# Fitting a nanobody to an arginine-rich surface on a nucleotidyltransferase domain

How do you grip a protein surface that is mostly charged? This site mixes flexible arginines and glutamates with a few nonpolar side chains and short loops. Every polar group a binder covers there gives up water and needs a suitable partner in return.

The target is a polymerase beta nucleotidyltransferase domain-containing protein from Chloroflexota, possibly just one domain of it, and the binder is a 116-residue nanobody (VHH). All complexes here are computer models, and the binding outcomes are predicted from them rather than measured.

Target sequence: MALDITPEQMAVYQATARRRRQQKAQALAARHQRAWQVAREGAQLLKERFGARRVVVFGSALFPEKFYVRSDVDLAVWGVPERLYYRAVSRLLSLDPGISVDLVEAELAPPELLATIEREGVVL

Starting nanobody: EVKLVESGGGLVQPGGSLRLSCAASGSISRFNTIGWYRQTPGKQRDLVADIFSDGDIDYGDSVKGRFTISRDNTKNTVYLQMNSLKPEDTAVYYCYGFESERDEYWGQGTQVTVSS

This is the structural model for those sequences.
């Protein structure tokens, strides 16, 4: 019976579970660190190639406990012409295939979103 | 106050070559990107090629491998070498420059016609 799991077998199950949880936590932390690298590389690309005046990272990347396997990097940008926007997005998405980037043109952002970006974001 | 002036357009047979020049009245090293767009009647201006300030180059998909963009900062001139021209390349070609903070500059355009 249940009965059928010895203390030694239980210890193996618990050790296996602990190892898997630790591996998952390490993978999420590594992804979060890579997301910040993508944000900084993206800001540099936006400023140097697309003439951005200002770039701000916001959203879940700011909070490790809210950054999951499918979380995007959120960037707000000022000073990129509309005709260059989609080329900028294309270049940002090419930085890391495992990290999607959401690019907000701050000049066009809804007022409530802009307020959140200004309040919570980190200037890069 | 930078002015962009295109030259080198004209009539050419399919498979031929043409070289466009864009002379700037000021320093082109100030542009974050400078290059060429083209427009056919009734359509938007499409990217042909441009050069970023760090020297990286972007080409439109339909011209990649056939067109080459280059610049000469001492002459403040950007060139477009167009090889293996096709009837679909017929358009008005515009020189375009972007300086930071959304300052965009356009030339007046030069007609390129590829026809038998």
């Amino acid at each position: 019976m249940a009965l059928d799991i010895t203390p030694e077998q239980m210890a193996v199950y618990q050790a296996t579970a602990r190892r898997r949880r630790q591996q998952k936590a390490q993978a999420l932390a590594a992804r979060h660190q890579r997301a910040w690298q993508v944000a900084r590389e993206g800001a540099q690309l936006l400023k140097e190639r697309f003439g951005a005046r200002r770039v701000v990272v916001f959203g879940s990347a700011l909070f490790p406990e809210k950054f999951y396997v499918r979380s995007d990097v959120d960037l707000a940008v000022w000073g990129v012409p509309e005709r260059l926007y989609y080329r900028a997005v294309s270049r940002l998405l090419s930085l890391d295939p495992g990290i999607s980037v959401d690019l907000v043109e701050a000049e066009l952002a809804p007022p409530e979103l802009l307020a959140t970006i200004e309040r919570e974001g980190v200037v890069l | 106050e930078v002015k962009l002036v295109e030259s080198g357009g004209g009539l050419v047979q399919p498979g031929g070559s043409l070289r466009l020049s864009c002379a700037a009245s000021g320093s082109i090293s100030r542009f974050n990107t400078i290059g060429w767009y083209r427009q056919t009647p009734g359509k938007q201006r499409d990217l042909v090629a441009d050069i970023f300030s760090d020297g990286d180059i972007d080409y439109g998909d339909s011209v990649k491998g056939r067109f080459t963009i280059s610049r000469d900062n001492t002459k403040n001139t950007v060139y477009l070498q167009m090889n293996s021209l096709k009837p679909e390349d017929t358009a008005v070609y515009y020189c375009y420059g972007f300086e930071s903070e959304r300052d965009e500059y356009w030339g007046q355009g030069t007609q390129v016609t590829v026809s038998s």

Numbering runs sequentially along each chain and follows no antibody scheme. Every replacement is in the nanobody, and each design is compared with the running best. Initially that is the starting sequence, which cannot be placed reliably on the target.

## Design 1: N32D

N32, in CDR1, has no known contacts yet. Swapped into the running best, the N32D change is predicted to impair binding. The variant has no dependable placement either, so contacts cannot explain why the added negative charge fares badly.

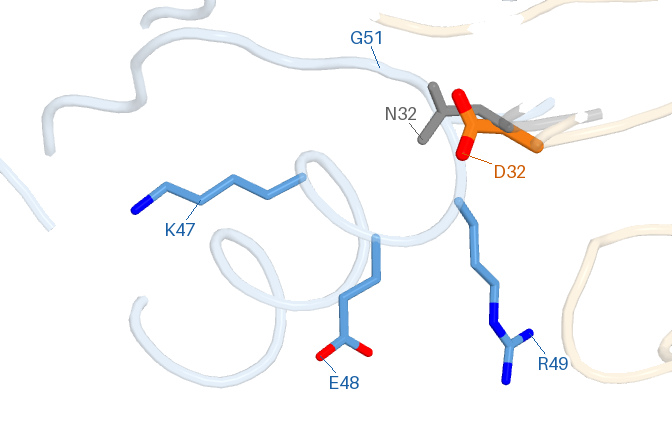
N32D near target K47, E48, R49 and G51, with the old side chain gray, the new one orange and target residues blue. Dashes in these pictures mark polar contacts in a single prediction; the discussion ignores those that don't recur across predictions.

## Design 2: Y96V

Y96 lies at the base of CDR3, its partners still unknown. Predicted affinity following Y96V turns out lower. The complex remains uncertain, though a small branched side chain may be a poor substitute for a broad ring.

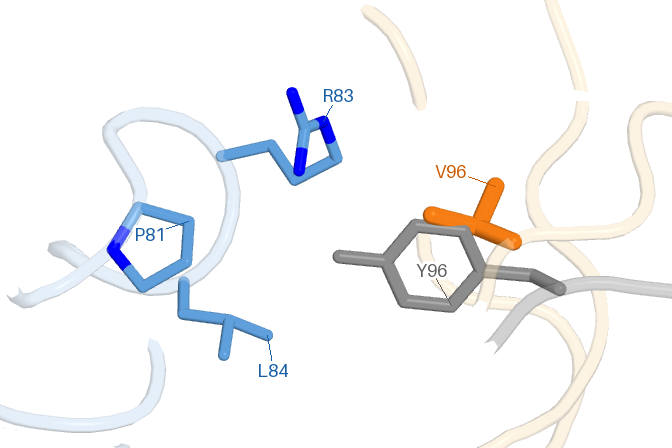
Y96V with target P81, R83 and L84.

## Design 3: D54P

Next is D54P, which replaces a CDR2 aspartate with no established partner. The predicted call: it reduces binding. No reliable pose emerges. Proline removes a charge and restricts the backbone, and either could matter.

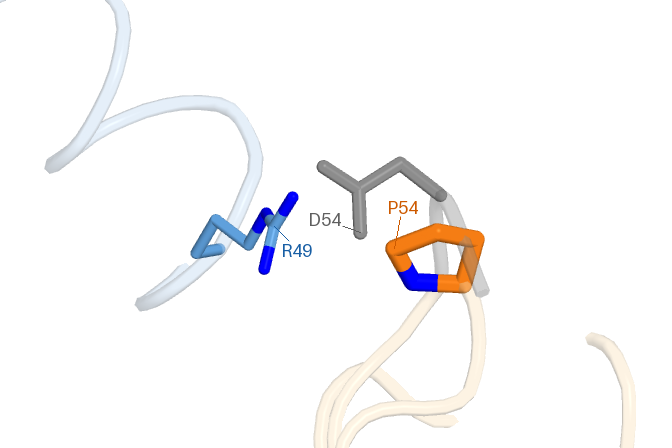
D54P beside target R49.

## Design 4: D54S/Y96F

This pair removes the charge of D54 and the hydroxyl of Y96, neither of which has defined contacts. Probably, D54S/Y96F leaves the binder holding the target less tightly in the model. Its placement is still unresolved, and the loss cannot be assigned to either replacement.

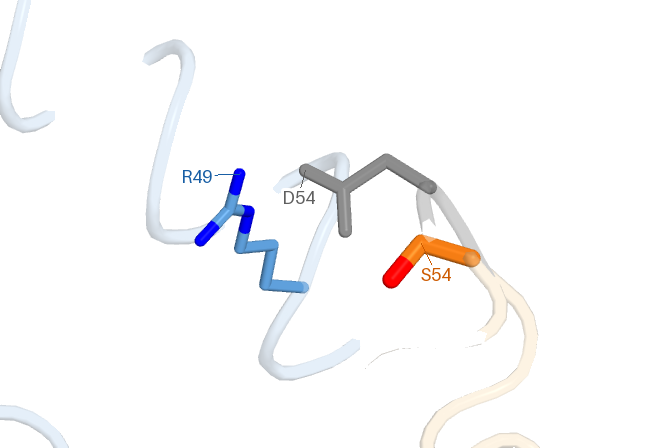
D54S beside target R49.

## Design 5: N32F/S53T

N32F puts a ring in CDR1, and S53T adds a methyl group in CDR2, both at positions without known partners. Swapped into the running best, the pair is expected to weaken binding. There is no trustworthy interface to say why.

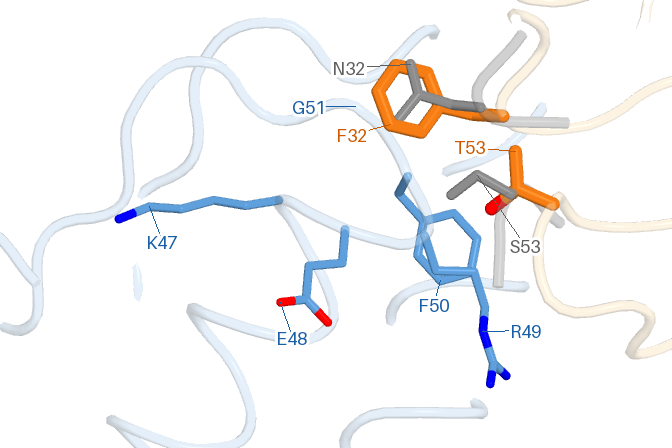
N32F/S53T with target K47, E48, R49, F50 and G51.

## Design 6: E101Y

E101, in CDR3, also has no assigned contacts. Computed affinity following E101Y turns out about the same, and the pose stays uncertain. Trading this acid for a ring makes little apparent difference, so the starting sequence remains the running best.

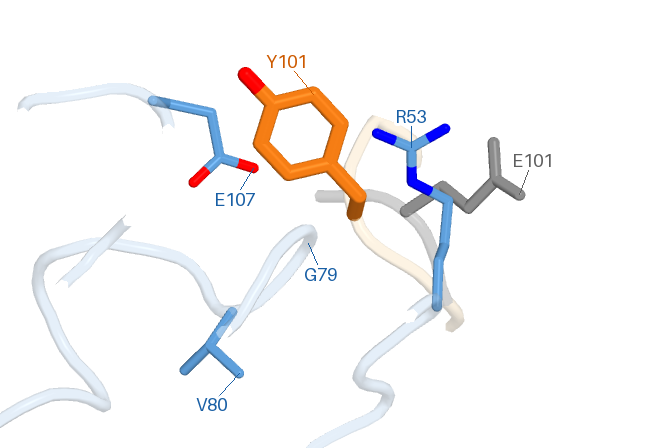
E101Y among target R53, G79, V80 and E107.

## Design 7: R102K

Now R102K, which keeps the positive charge at a CDR3 position with no known partner. The predicted call: it enhances binding, and it becomes the running best.

The nanobody now settles into a credible pose, with K102 lying against target G79 and forming a salt bridge with target E107. Since both residues are cations, shape is the likely difference: lysine's compact tip may fit where arginine's wide guanidinium does not.

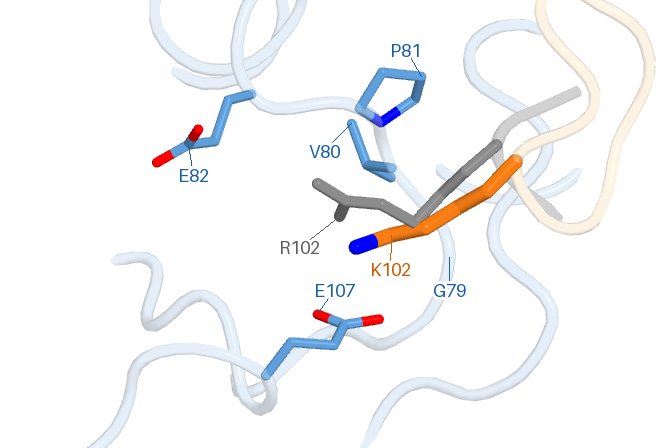
R102K with target G79, V80, P81, E82 and E107.

## Design 8: F98Y

F98, in CDR3, rests against target G51, P81 and L84. Probably, F98Y leaves the binder holding the target about as tightly in the model, and it is not kept.

Y98 hydrogen-bonds to the backbone of target F50, G51 and G79, and touches F50, P81 and L84. Binder E101 and K102 gain backbone hydrogen bonds to target G51 and G79 respectively. The extra bonds do not explain the flat result, though they may only repay the cost of displacing water.

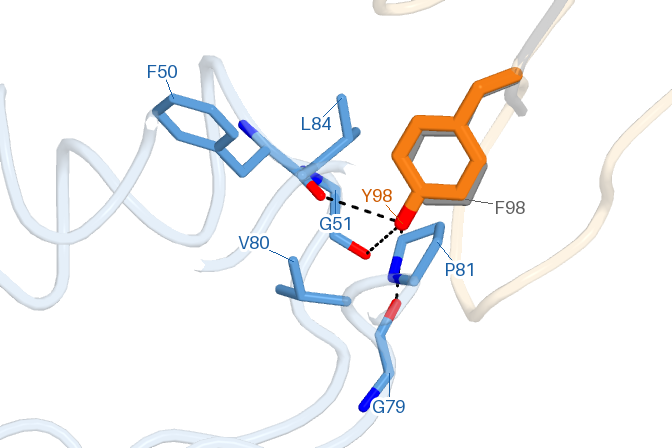
F98Y among target F50, G51, G79, V80, P81 and L84.

## Design 9: N32G/D56R

N32 hydrogen-bonds to the backbone of target E48, while D56, in CDR2, forms salt bridges with target R49 and R91. Swapped into the running best, N32G/D56R is predicted to impair binding.

The pose becomes unreliable. Putting an arginine between two target arginines plausibly causes repulsion, but glycine also removes a side chain and loosens CDR1, so the blame cannot be divided.

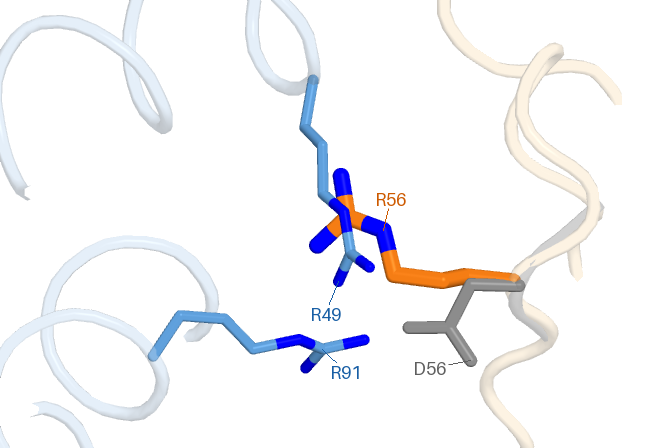
D56R near target R49 and R91, with the variant laid onto the earlier design's pose.

## Design 10: Y96G/E104K

Y96 lies against target R83. E104, also in CDR3, forms a salt bridge with that arginine and touches target P81. Predicted affinity following Y96G/E104K turns out much lower.

No dependable placement survives. Target R83 probably loses two partners at once, with the ring gone and the acid turned into a like charge, though their separate costs are unknown.

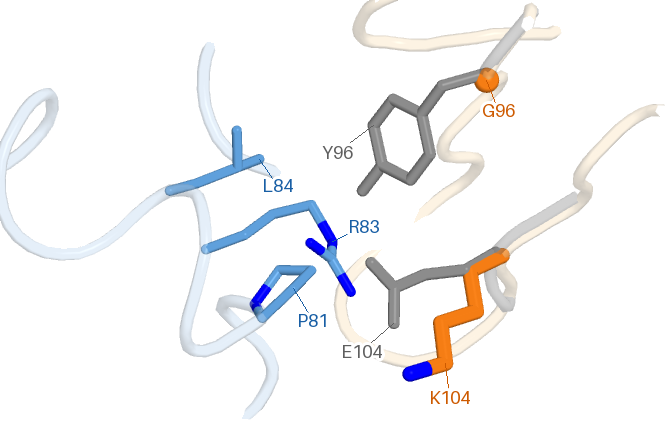
Y96G/E104K near target P81, R83 and L84, with the variant superimposed on the earlier design's pose.

## Design 11: N32D

N32D returns, now on the R102K background, where N32 hydrogen-bonds to the backbone of target E48. The predicted call: it sharply reduces binding.

The model no longer holds a clear pose. Aspartate cannot donate a hydrogen bond as asparagine can, and it brings negative charge near a backbone carbonyl and an acidic target residue. That mismatch could account for the loss on both backgrounds.

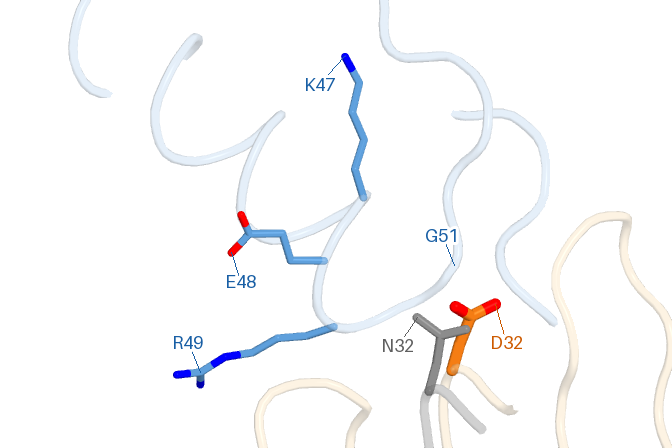
N32D with target K47, E48, R49 and G51.

## Design 12: F52V

F52, in CDR2, sits against target R49 and F50. Probably, F52V leaves the binder gripping less tightly in the model. Its position on the target becomes uncertain. Valine is still nonpolar, so the likely problem is losing the ring's reach and flat face.

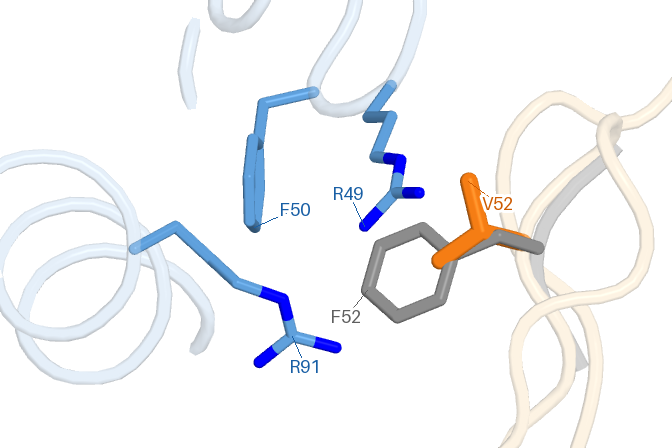
F52V near target R49, F50 and R91, with the variant laid onto the earlier design's pose.

## Design 13: E101N

E101 touches target R53 without forming a salt bridge. Swapped into the running best, the E101N change is predicted to boost binding, and it is carried forward.

N101 keeps that contact, adds a hydrogen bond to R53, and makes backbone-to-backbone bonds with target G51 and G79. Binder K102 gains a backbone bond to G79 and a contact with P81. Similar backbone bonds brought no gain in design 8, so the advantage may come from a short, neutral side chain that fits against R53. Losing the charge seems insufficient by itself, since tyrosine did not help on the starting background.

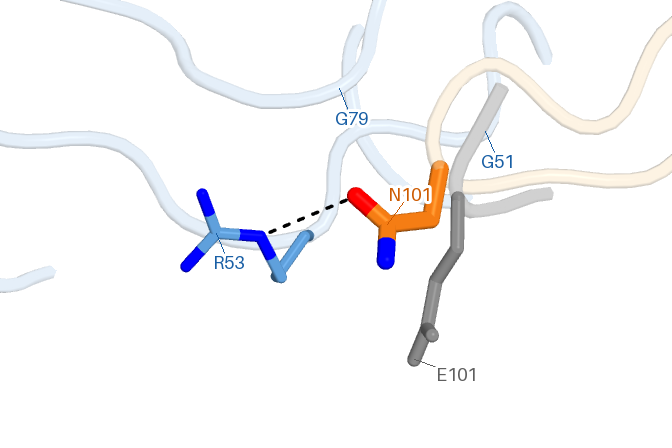
E101N with target G51, R53 and G79.

## Design 14: T33V/F98Y

T33, in CDR1, only grazes target L84, while F98 nestles among target F50, G51, P81 and L84. Computed affinity following T33V/F98Y turns out higher, making this the running best.

V33 has the same marginal contact. Y98 keeps all four neighbors and adds hydrogen bonds to the backbone of target F50, G51 and G79. Elsewhere, binder F52 reaches target R91, N32 loses its bond to target E48, and D56 loses some close contact with target R49. F98Y alone made little difference earlier, so the gain could reflect V33, the N101 background, or the combination.

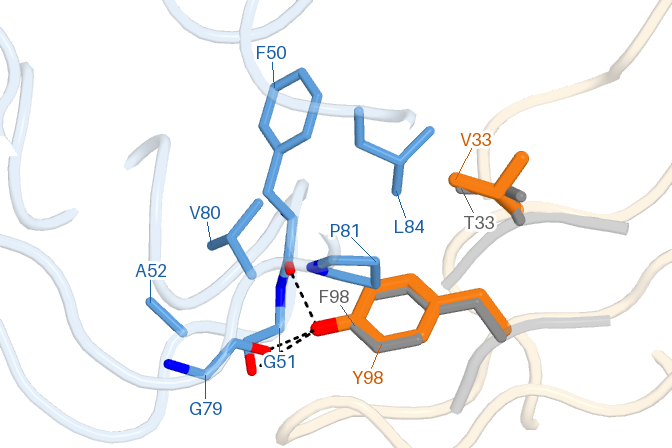
T33V/F98Y with target F50, G51, A52, G79, V80, P81 and L84.

## Design 15: N32L/D56Y/E99K

Here the replacements are N32L/D56Y/E99K. N32 now leans on target R49, D56 forms salt bridges with target R49 and R91, and E99, in CDR3, has no lasting contact. The predicted call: the trio enhances binding, and it becomes the running best.

L32 lies against target F50, Y56 lies against target R91, and K99 still has no steady partner. Binder F52 gains contact with target R87, and a salt bridge to R91 appears from binder D54 as one from D58 disappears. Added nonpolar contact, with D54 still balancing the charge, plausibly outweighs the lost bridges. No single replacement can be credited.

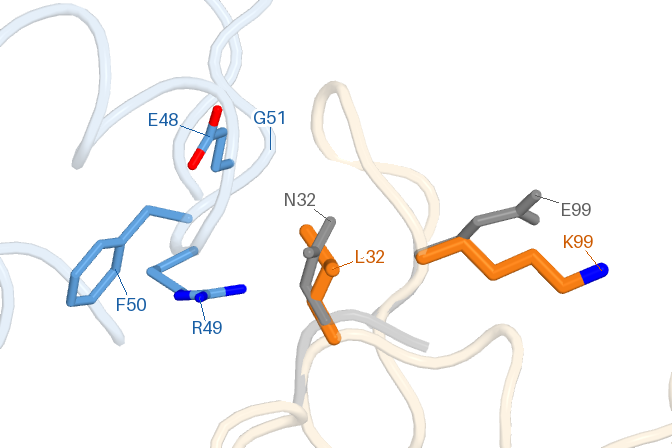
N32L and E99K with target E48, R49, F50 and G51.

## Design 16: Y56D/K102G

Y56 rests on target R91. K102 touches target G79, V80, P81 and E107, with a backbone bond to G79 and a salt bridge to E107. Probably, Y56D/K102G leaves the binder holding on far less tightly in the model.

The pose is no longer dependable. Aspartate at 56 was compatible with earlier well-defined complexes, so stripping away the lysine side chain is the stronger suspect, although it is not tested alone.

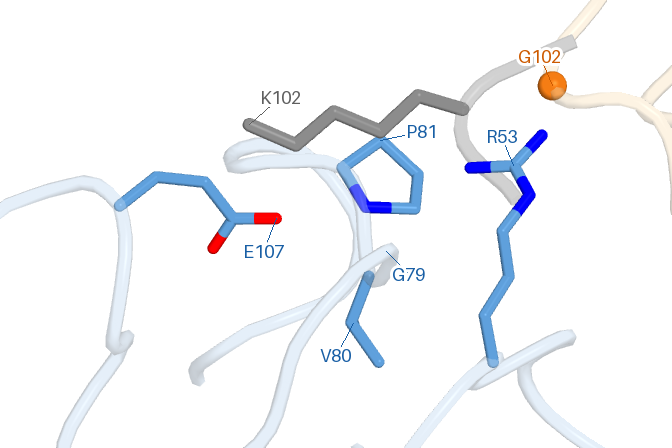
K102G with target R53, G79, V80, P81 and E107.

## Design 17: Y96K

Y96 still lies against target R83. Swapped into the running best, the Y96K change is predicted to impair binding severely, and the placement becomes unreliable. Lysine removes the ring and sets a positive charge beside the arginine. Uncharged valine also fared worse, so the missing ring probably matters along with any repulsion.

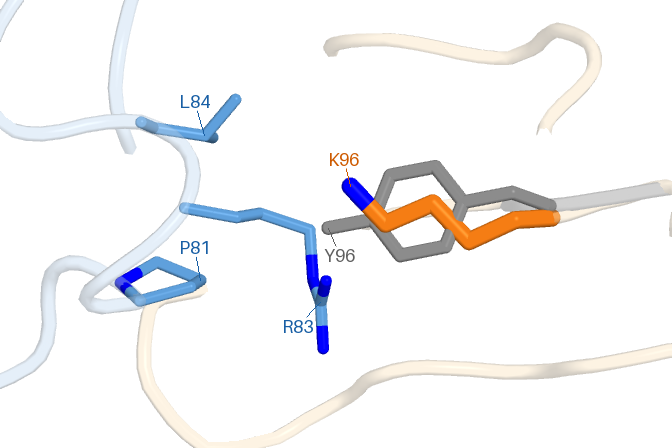
Y96K near target P81, R83 and L84, with the variant superimposed on the earlier design's pose.

## What the target wants from a binder

The overall best is design 15, carrying N32L/T33V/D56Y/F98Y/E99K/E101N/R102K. It has a well-defined modelled interface and is predicted to bind far better than the start.

Final nanobody: EVKLVESGGGLVQPGGSLRLSCAASGSISRFLVIGWYRQTPGKQRDLVADIFSDGYIDYGDSVKGRFTISRDNTKNTVYLQMNSLKPEDTAVYYCYGYKSNKDEYWGQGTQVTVSS

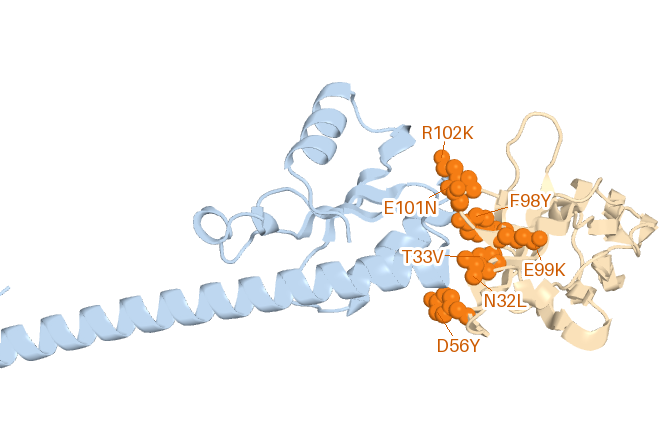
The final complex, with the target pale blue, the binder pale orange and side chains that differ from the start as orange spheres.

Along the target's loops, the predictions favor a close-fitting CDR3. The clearest single gains are lysine at 102, which pairs with target E107, and asparagine at 101, which bonds to target R53. Both also bond to the target's backbone. An aromatic at 98 fills the space among target F50, G51, P81 and L84, with tyrosine's advantage over phenylalanine uncertain.

On the target's helices, the models favor meeting arginines with both rings and acids. Target R83 is held by binder Y96, E104 and framework residues Y37 and W106. Target R87 meets binder D50, D58, F52 and Y37. Binder D54 bridges target R49 and R91, while Y56 covers R91, and binder L32 and F52 cover target F50. Several of these positions were never varied, so their roles rest on modelled contacts alone.

The predictions argue against aspartate at 32, proline at 54, arginine at 102, and giving up the rings at 52 or 96. With less certainty, because those replacements came in pairs, they also disfavor glycine at 102 and positive charges at 56 or 104, where the binder faces the target's arginines.